The starting design is an 86-residue, three-helix minibinder that sits against the bacterial DNA-binding protein HU, mainly through its second and third helices.

Target sequence: MANKTDLVNSVAEKAELSKKDAAKAVEALFETIQENLSKGEKVQLIGFGNFEVRERAARKGRNPRTKEEIDIPASKVPAFKPGKALKDAVK

Starting binder sequence: SHPLIREMDRLIRRIEAELASPSDRSGEFVLRVDRESERIRREVDRIAYATSDIDLIRRLDRRYADLTIAAAFLTIQAILRARANQ

A model of the two together, with the target as the first chain:
């Protein structure tokens, strides 16, 4: 689990929320991002970066114990790519 | 656990440490994490295409998603810190 304490504190200060309410808002934001990614939809946060979906195709495999052919399902895997603003700021 | 999962766990812990005590070089660390995450993704794919162990595939994909979330937190914090210094 990623540590979000510093982000929550910053949101609480900037939005004038309690730390508890800021934590709920941050968690809801990331849950919403995850929900969009599970649908295969990118999430663009202008000025920060993009959440993308990368796909792995379905294929056939073989159960090593029974030797029977099995279907290995496709996967959708999230990725985060930092945006140009961050890359420029570190130069 | 699988060595790649342990590698992802180590990287997540490094990200968590940076979040808790940000350094002056947080932006450079974000870029390093981005490169490491792309390398790890390729390795997850390589293993996922080579195995019939669906549970392993699911565990690898889940941990990679966790790494993605951690990297997003790190990136947001680094940007906010950079803007506060301007």
């Amino acid at each position: 689990m990623a540590n979000k304490t510093d982000l929550v504190n910053s949101v609480a200060e900037k939005a004038e929320l309690s730390k508890k309410d800021a934590a709920k808002a941050v968690e809801a934001l990331f849950e919403t991002i995850q929900e969009n990614l599970s649908k295969g939809e990118k999430v663009q946060l202008i000025g920060f970066g993009n959440f993308e979906v990368r796909e792995r195709a379905a294929r056939k495999g073989r159960n090593p114990r029974t030797k029977e052919e099995i279907d290995i399902p496709a996967s959708k895997v999230p990725a985060f790519k930092p945006g140009k603003a961050l890359k420029d700021a570190v130069k | 656990s699988h060595p790649l999962i342990r590698e992802m766990d180590r990287l997540i812990r490094r990200i968590e440490a940076e979040l808790a005590s940000p350094s002056d070089r947080s932006g450079e660390f974000v870029l390093r994490v981005d490169r490491e995450s792309e390398r790890i993704r390729r390795e997850v794919d390589r293993i996922a295409y080579a195995t019939s162990d669906i549970d392993l595939i699911r565990r690898l994909d889940r941990r990679y998603a966790d790494l993605t979330i951690a990297a997003a937190f790190l990136t947001i914090q680094a940007i906010l810190r950079a803007r506060a210094n301007q």

Binder helix 2 faces the basic R54, R56 and K81 on HU's strands, and the following loop reaches HU's R59 and R62. Helix 3 runs past HU's V77 and P78 toward its hydrophobic F30, F48, F51 and F80.

Every structure and effect on binding here is computed, not measured. Each mutant carries substitutions in the binder and is compared with the parent sequence, the best design up to that point.

R41, on binder helix 2, lies against HU's R54. Would the binder be predicted to bind better or worse after R41W?

Result: Better. The tryptophan rests on HU's R54 and V77, and binder Y64 gains a hydrogen bond to that arginine. The ring probably adds useful packing while removing repulsion between two positive charges. R41W joins the parent sequence.

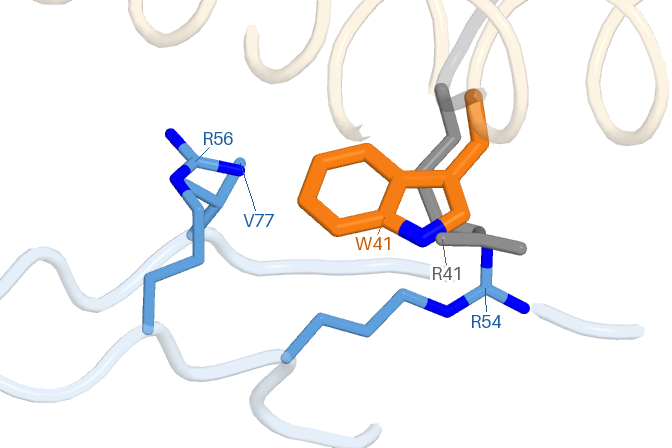
R41W beside HU's R54, R56 and V77, with the old side chain gray, the new one orange and target residues blue. These views use one predicted model apiece and draw its polar contacts as dashes; only those that persist from model to model count as bonds in the text.

Binder E38, on helix 2, forms salt bridges with HU's R54 and K81. Does E38D hurt or help predicted binding?

Result: Neither. The shorter aspartate bridges only to HU's K81, suggesting that the second bridge is dispensable. The parent keeps E38.

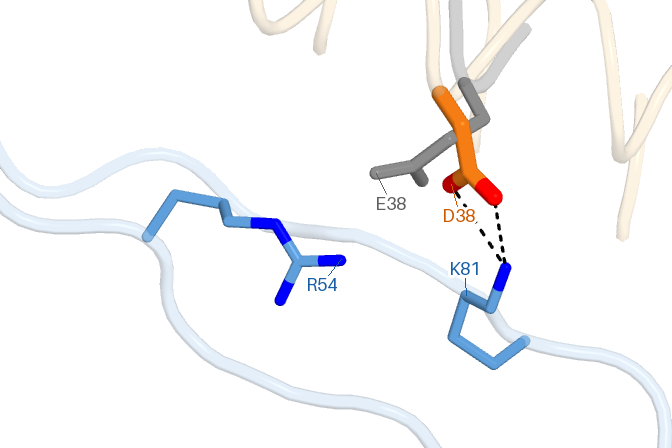
E38D beside HU's R54 and K81.

Binder A48, on helix 2, touches HU's R56 and hydrogen-bonds through its backbone to HU's R59. Relative to the parent sequence, would A48W be expected to raise or lower binding?

Result: Neither; binding is likely unchanged. The ring adds contact with HU's R59 and I72, but binder Y49 and T68 each lose a hydrogen bond, perhaps cancelling the gain. A48 stays.

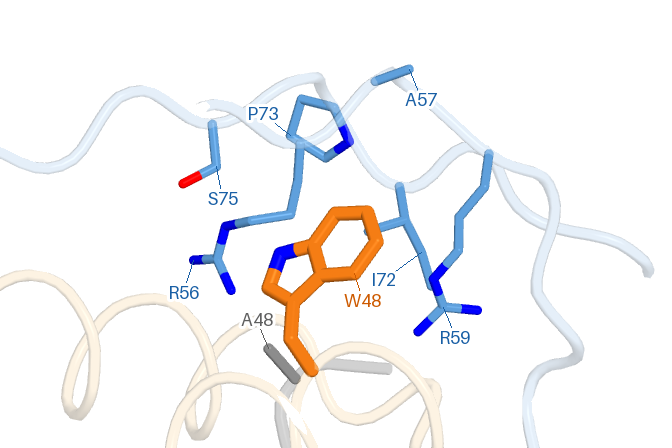
A48W near HU's R56, R59 and I72.

Binder W41 covers HU's R54 and V77. What does W41Q do to modelled binding?

Result: It weakens binding. Glutamine loses HU's V77, and binder E38 and Y64 lose their polar links to HU's R54. Since glutamine is also uncharged, tryptophan's advantage seems to go beyond removing a charge. W41 stays.

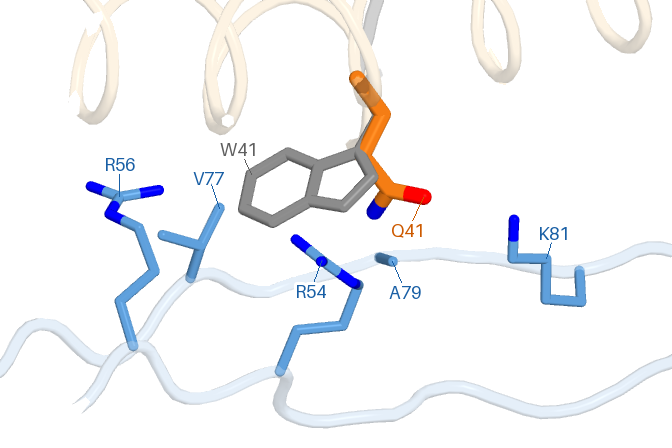
W41Q near HU's R54, V77 and K81.

This mutant combines W41Q, Y49V and A70M. In the parent, W41 meets HU's R54 and V77, Y49 on helix 2 lies along HU's R56 and R59, and A70 on helix 3 has no consistent contact. Is predicted binding better, worse or the same?

Result: Much worse. Q41 hydrogen-bonds to HU's K81, but binder D34 and E38 each lose a salt bridge. V49 keeps only a backbone hydrogen bond, and M70 grazes HU's N3. W41Q, harmful alone, probably contributes, though the further loss cannot be apportioned. None is kept.

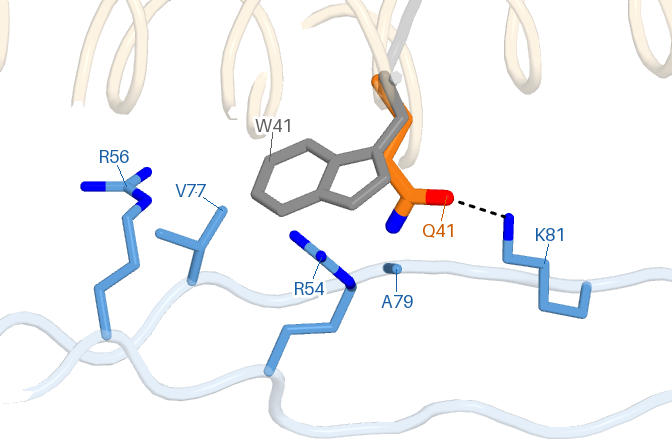
W41Q in the combined mutant, near HU's R54, V77 and K81.

S52, in the binder's loop, hydrogen-bonds to the backbone of HU's R62. Would predicted binding be better or worse after S52W?

Result: Neither, it should be similar. Tryptophan gives up the hydrogen bond and spreads over HU's R62, N63, P64 and I70, apparently an even trade. The parent is unchanged.

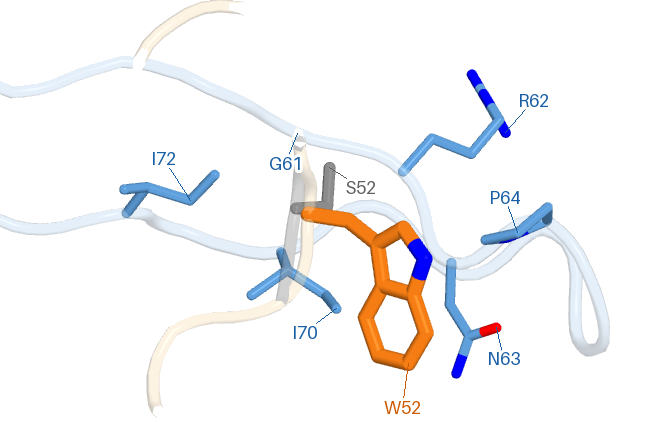
S52W near HU's R62, N63, P64 and I70.

Binder V44, on helix 2, brushes HU's R56. On helix 3, I54 contacts HU's I72 and P73, and F73 contacts HU's N3, K4, L7 and F30. Do V44G, I54M and F73Y together hurt or help computed binding?

Result: Neither. G44 remains marginal, M54 holds HU's I72, and Y73 keeps most of the old ring's partners, which may explain why little changes. None is carried forward.

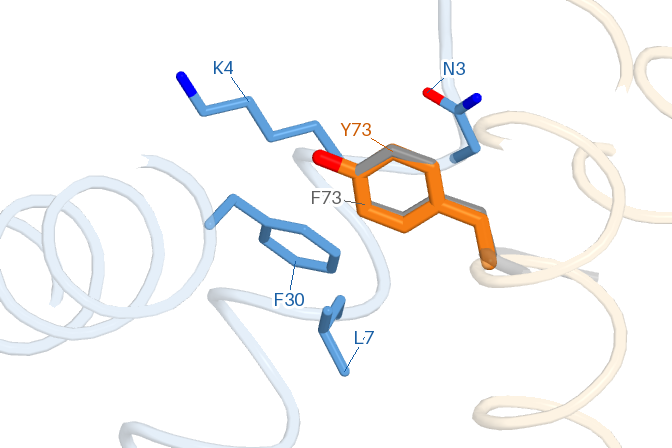
F73Y near HU's N3, K4, L7 and F30.

Binder I69, on helix 3, makes no consistent contact with HU. Compared with the parent sequence, would I69F be expected to raise or lower binding?

Result: Raise it, most likely by a large margin. Phenylalanine reaches HU's F30, I33, Q34, F51 and P78. The ring appears to fill a largely hydrophobic pocket between helix and strands that isoleucine leaves underfilled. I69F joins the parent.

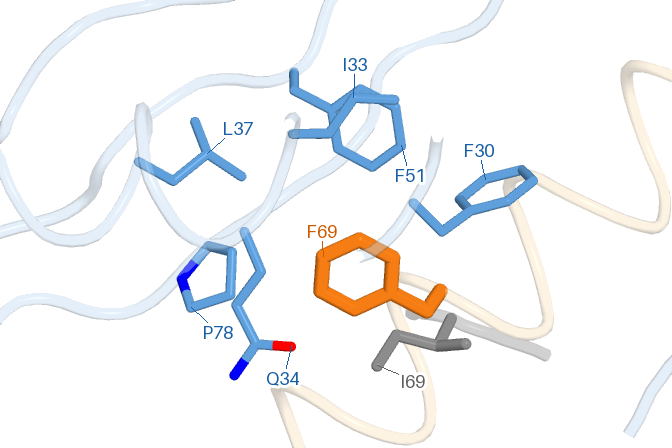
I69F among HU's F30, I33, Q34, F51 and P78.

On binder helix 3, D61 forms a salt bridge with HU's R56 and a hydrogen bond with its S75, F69 occupies the pocket, and T75 touches HU's F80 and P82. What do D61L, F69Y and T75M together do to predicted binding?

Result: They weaken it greatly. L61 loses both polar links, and Y69 loses HU's F30, I33 and F51, although M75 adds HU's L86. A lost charge pair and a hydroxyl unsuited to a greasy pocket are both plausible causes, but neither is isolated. The parent stands.

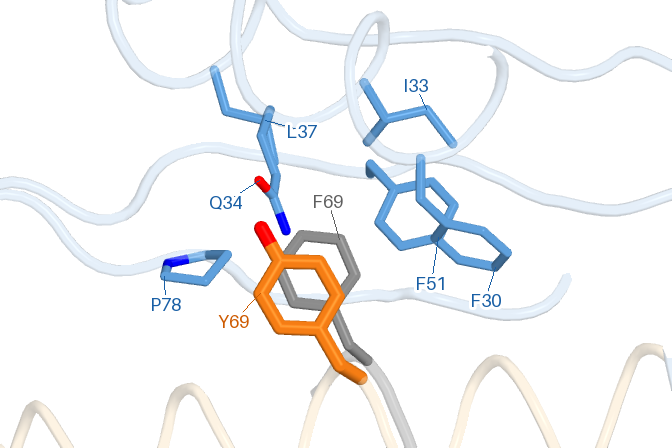
F69Y among HU's F30, Q34, F51 and P78.

Binder D34, on helix 2, pairs with HU's K81, while on helix 3 F69 fills the pocket and I79 touches HU's F48 and L86. Is the mutant with D34Y, F69I and I79V better, worse or the same for predicted binding?

Result: Worse. Y34 trades the salt bridge for packing, I69 reaches only HU's F30 and F51, and V79 keeps its partners. Undoing I69F probably contributes, given that substitution's effect alone. None is kept.

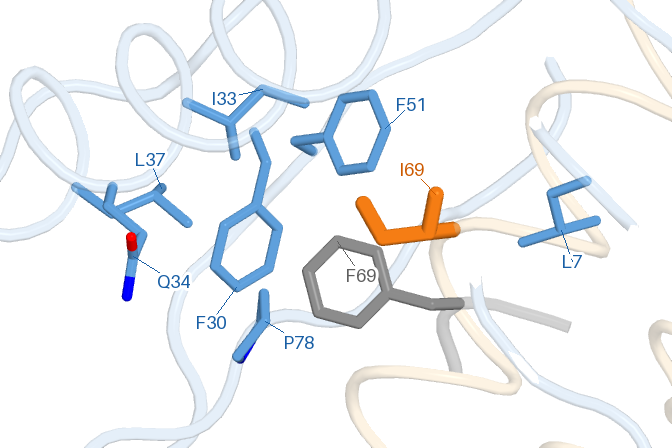
F69I among HU's F30, I33, F51 and P78.

Binder S52 still holds the backbone of HU's R62. Would the binder be expected to bind better or worse after S52D?

Result: Neither, it should be similar. Aspartate keeps the hydrogen bond, forms a salt bridge with HU's R59 and touches its G61 and I72. These contacts do not explain the lack of gain. The parent keeps serine.

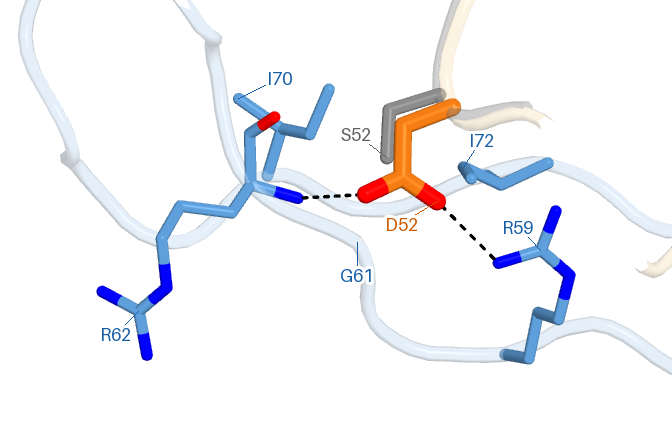
S52D near HU's R59, G61, R62 and I72.

In the current parent, F73 lies against HU's M1, L7, V26 and F30. Does F73M hurt or help modelled binding?

Result: It helps. Methionine keeps only HU's M1 and F30, but binder Q77 now touches HU's D6 and hydrogen-bonds to the backbone of its L7. A flexible chain may let the neighbouring surfaces settle closer than a ring allows. F73M is carried forward.

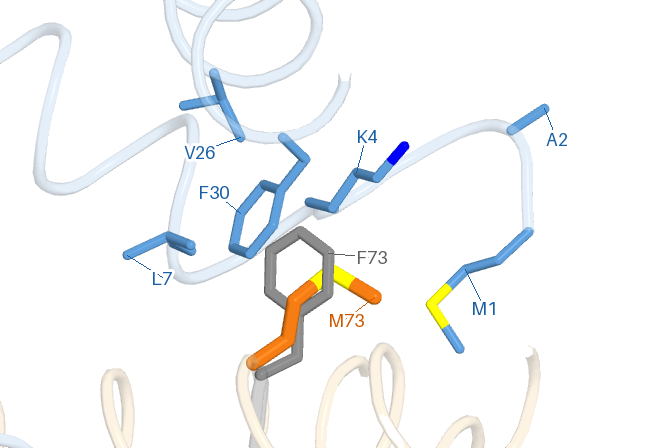
F73M near HU's M1, L7, V26 and F30.

Binder V30, on helix 2, touches HU's L86. Binder Y49 lies along HU's R56 and R59, and binder S52 meets HU's R62 and I70. Relative to the parent sequence, would V30A, Y49W and S52D together be expected to raise or lower binding?

Result: Raise it, most likely. A30 retains its contact, W49 rests on both arginines but loses a backbone hydrogen bond, and D52 pairs with HU's R59. Binder E28 and L31 also reach HU's V90. S52D alone is neutral in an earlier parent, so the gain may need one or both companions. All three join the parent.

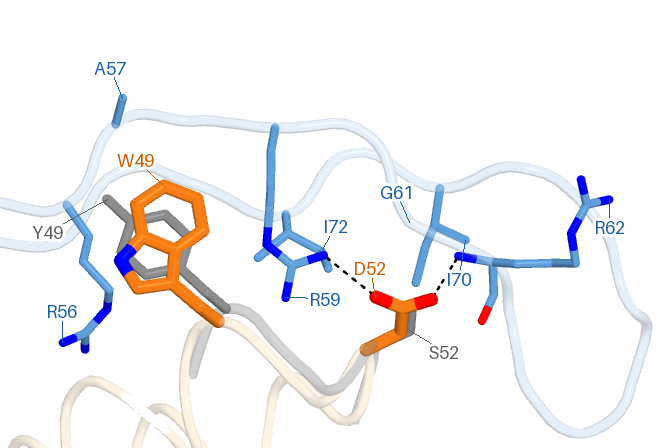
S52D and Y49W near HU's R56, R59, R62 and I72.

Binder T75 now sits against HU's F80 and L86. What does T75S do to computed binding?

Result: Nothing notable; it holds steady. Serine only skims HU's F80, P82 and L86, so threonine's methyl group seems to contribute little. T75 stays.

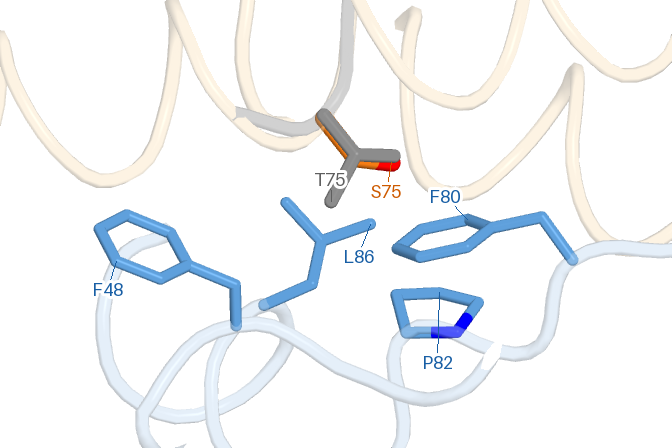
T75S near HU's F80, P82 and L86.

Binder D52 pairs with HU's R59 and hydrogen-bonds to the backbone of its R62. Is the D52F mutant predicted to bind better than, worse than or the same as the parent sequence?

Result: About the same. Phenylalanine exchanges those links for contact with HU's R62, N63, P64 and I70, as tryptophan does. This loop position apparently accepts either arrangement. D52 stays.

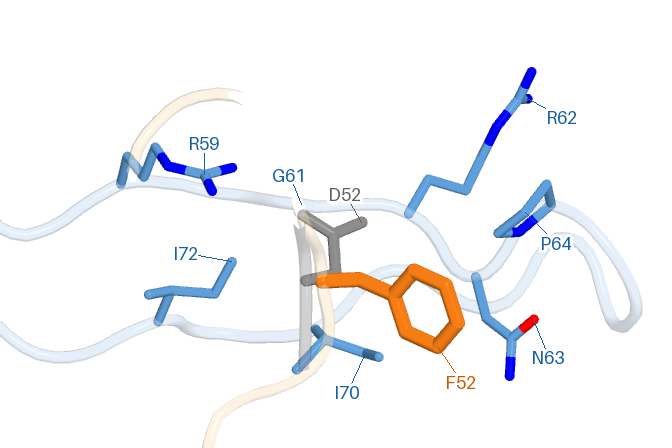
D52F near HU's R59, R62, P64 and I70.

Binder A72, on helix 3, nestles against HU's F51 and F80. Would predicted binding be better or worse after A72V?

Result: Worse, apparently. Valine adds HU's F30, but binder T68 loses HU's F51 and binder F69 loses HU's I33. The added bulk probably disturbs an already close fit. A72 stays.

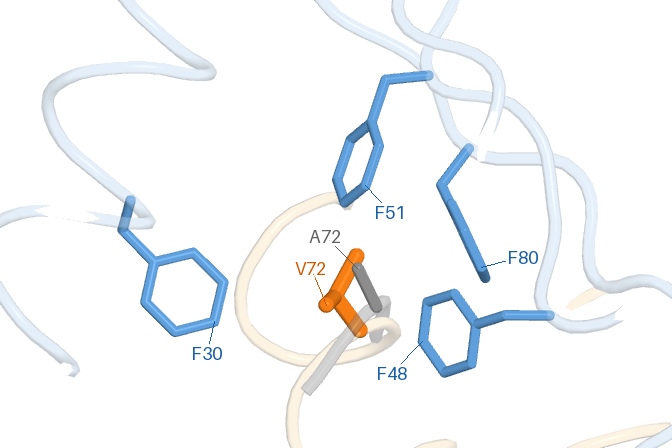
A72V among HU's F30, F48, F51 and F80.

The same alanine, facing HU's F51 and F80, is replaced by an aromatic residue in A72F. Does this hurt or help predicted binding?

Result: It hurts. The ring additionally reaches HU's F30, I33 and L45, but binder F69 and I76 both lose HU's F30. It seems to compete for space its neighbours already use. The parent is unchanged.

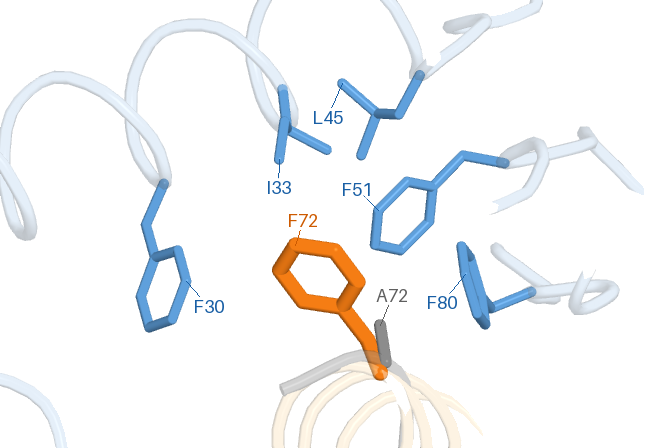
A72F among HU's F30, I33, L45, F51 and F80.

Binder L80, near the end of helix 3, touches HU's F48. Compared with the parent sequence, would L80M be expected to raise or lower binding?

Result: Neither; binding is likely unchanged. Methionine keeps that contact and adds HU's L7, probably serving much like the similarly sized leucine. L80 stays.

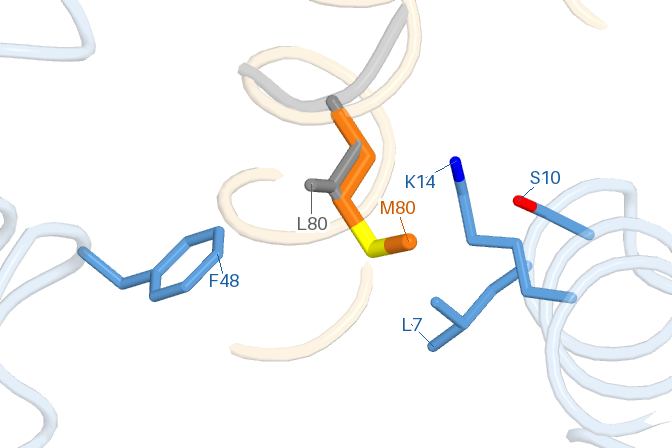
L80M near HU's L7 and F48.

The best design overall carries V30A, R41W, Y49W, S52D, I69F and F73M. It is predicted to bind far better than the start, with a confidently modelled interface.

Final binder sequence: SHPLIREMDRLIRRIEAELASPSDRSGEFALRVDRESERIWREVDRIAWATDDIDLIRRLDRRYADLTFAAAMLTIQAILRARANQ

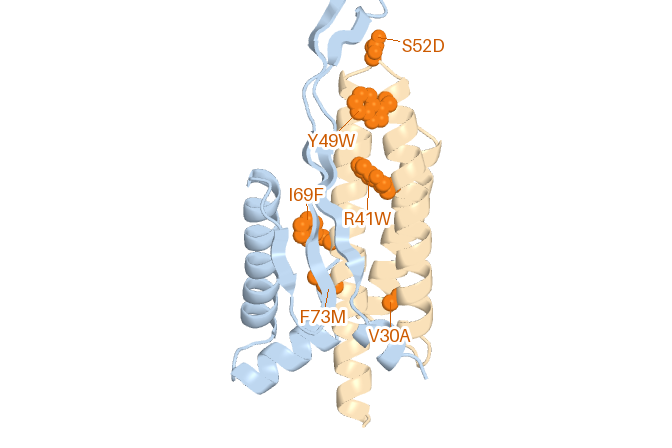
The final complex, with HU pale blue, the binder pale orange and side chains that differ from the start as orange spheres.

Against HU, the predictions favor a closely fitted hydrophobic face on binder helix 3. Phenylalanine at 69 gives the largest gain, entering the pocket lined by HU's F30, I33 and F51. Beside it they prefer a small alanine at 72 and a flexible methionine at 73. On helix 2, they favor tryptophan at 41, lying across HU's R54 and V77.

The best design also sets acidic binder residues D34, E38, D45 and D61 against HU's basic strands, although no mutant removes one of these charges alone. Alanine at 30, tryptophan at 49 and aspartate at 52 are favored as a set, while binder positions 38, 48, 52, 75 and 80 tolerate the single substitutions tried. The predictions argue against arginine or glutamine at 41, added bulk at 72, and isoleucine or possibly tyrosine at 69. They also caution against enlarging a side chain just to touch more of HU, especially where its neighbours lose their own contacts.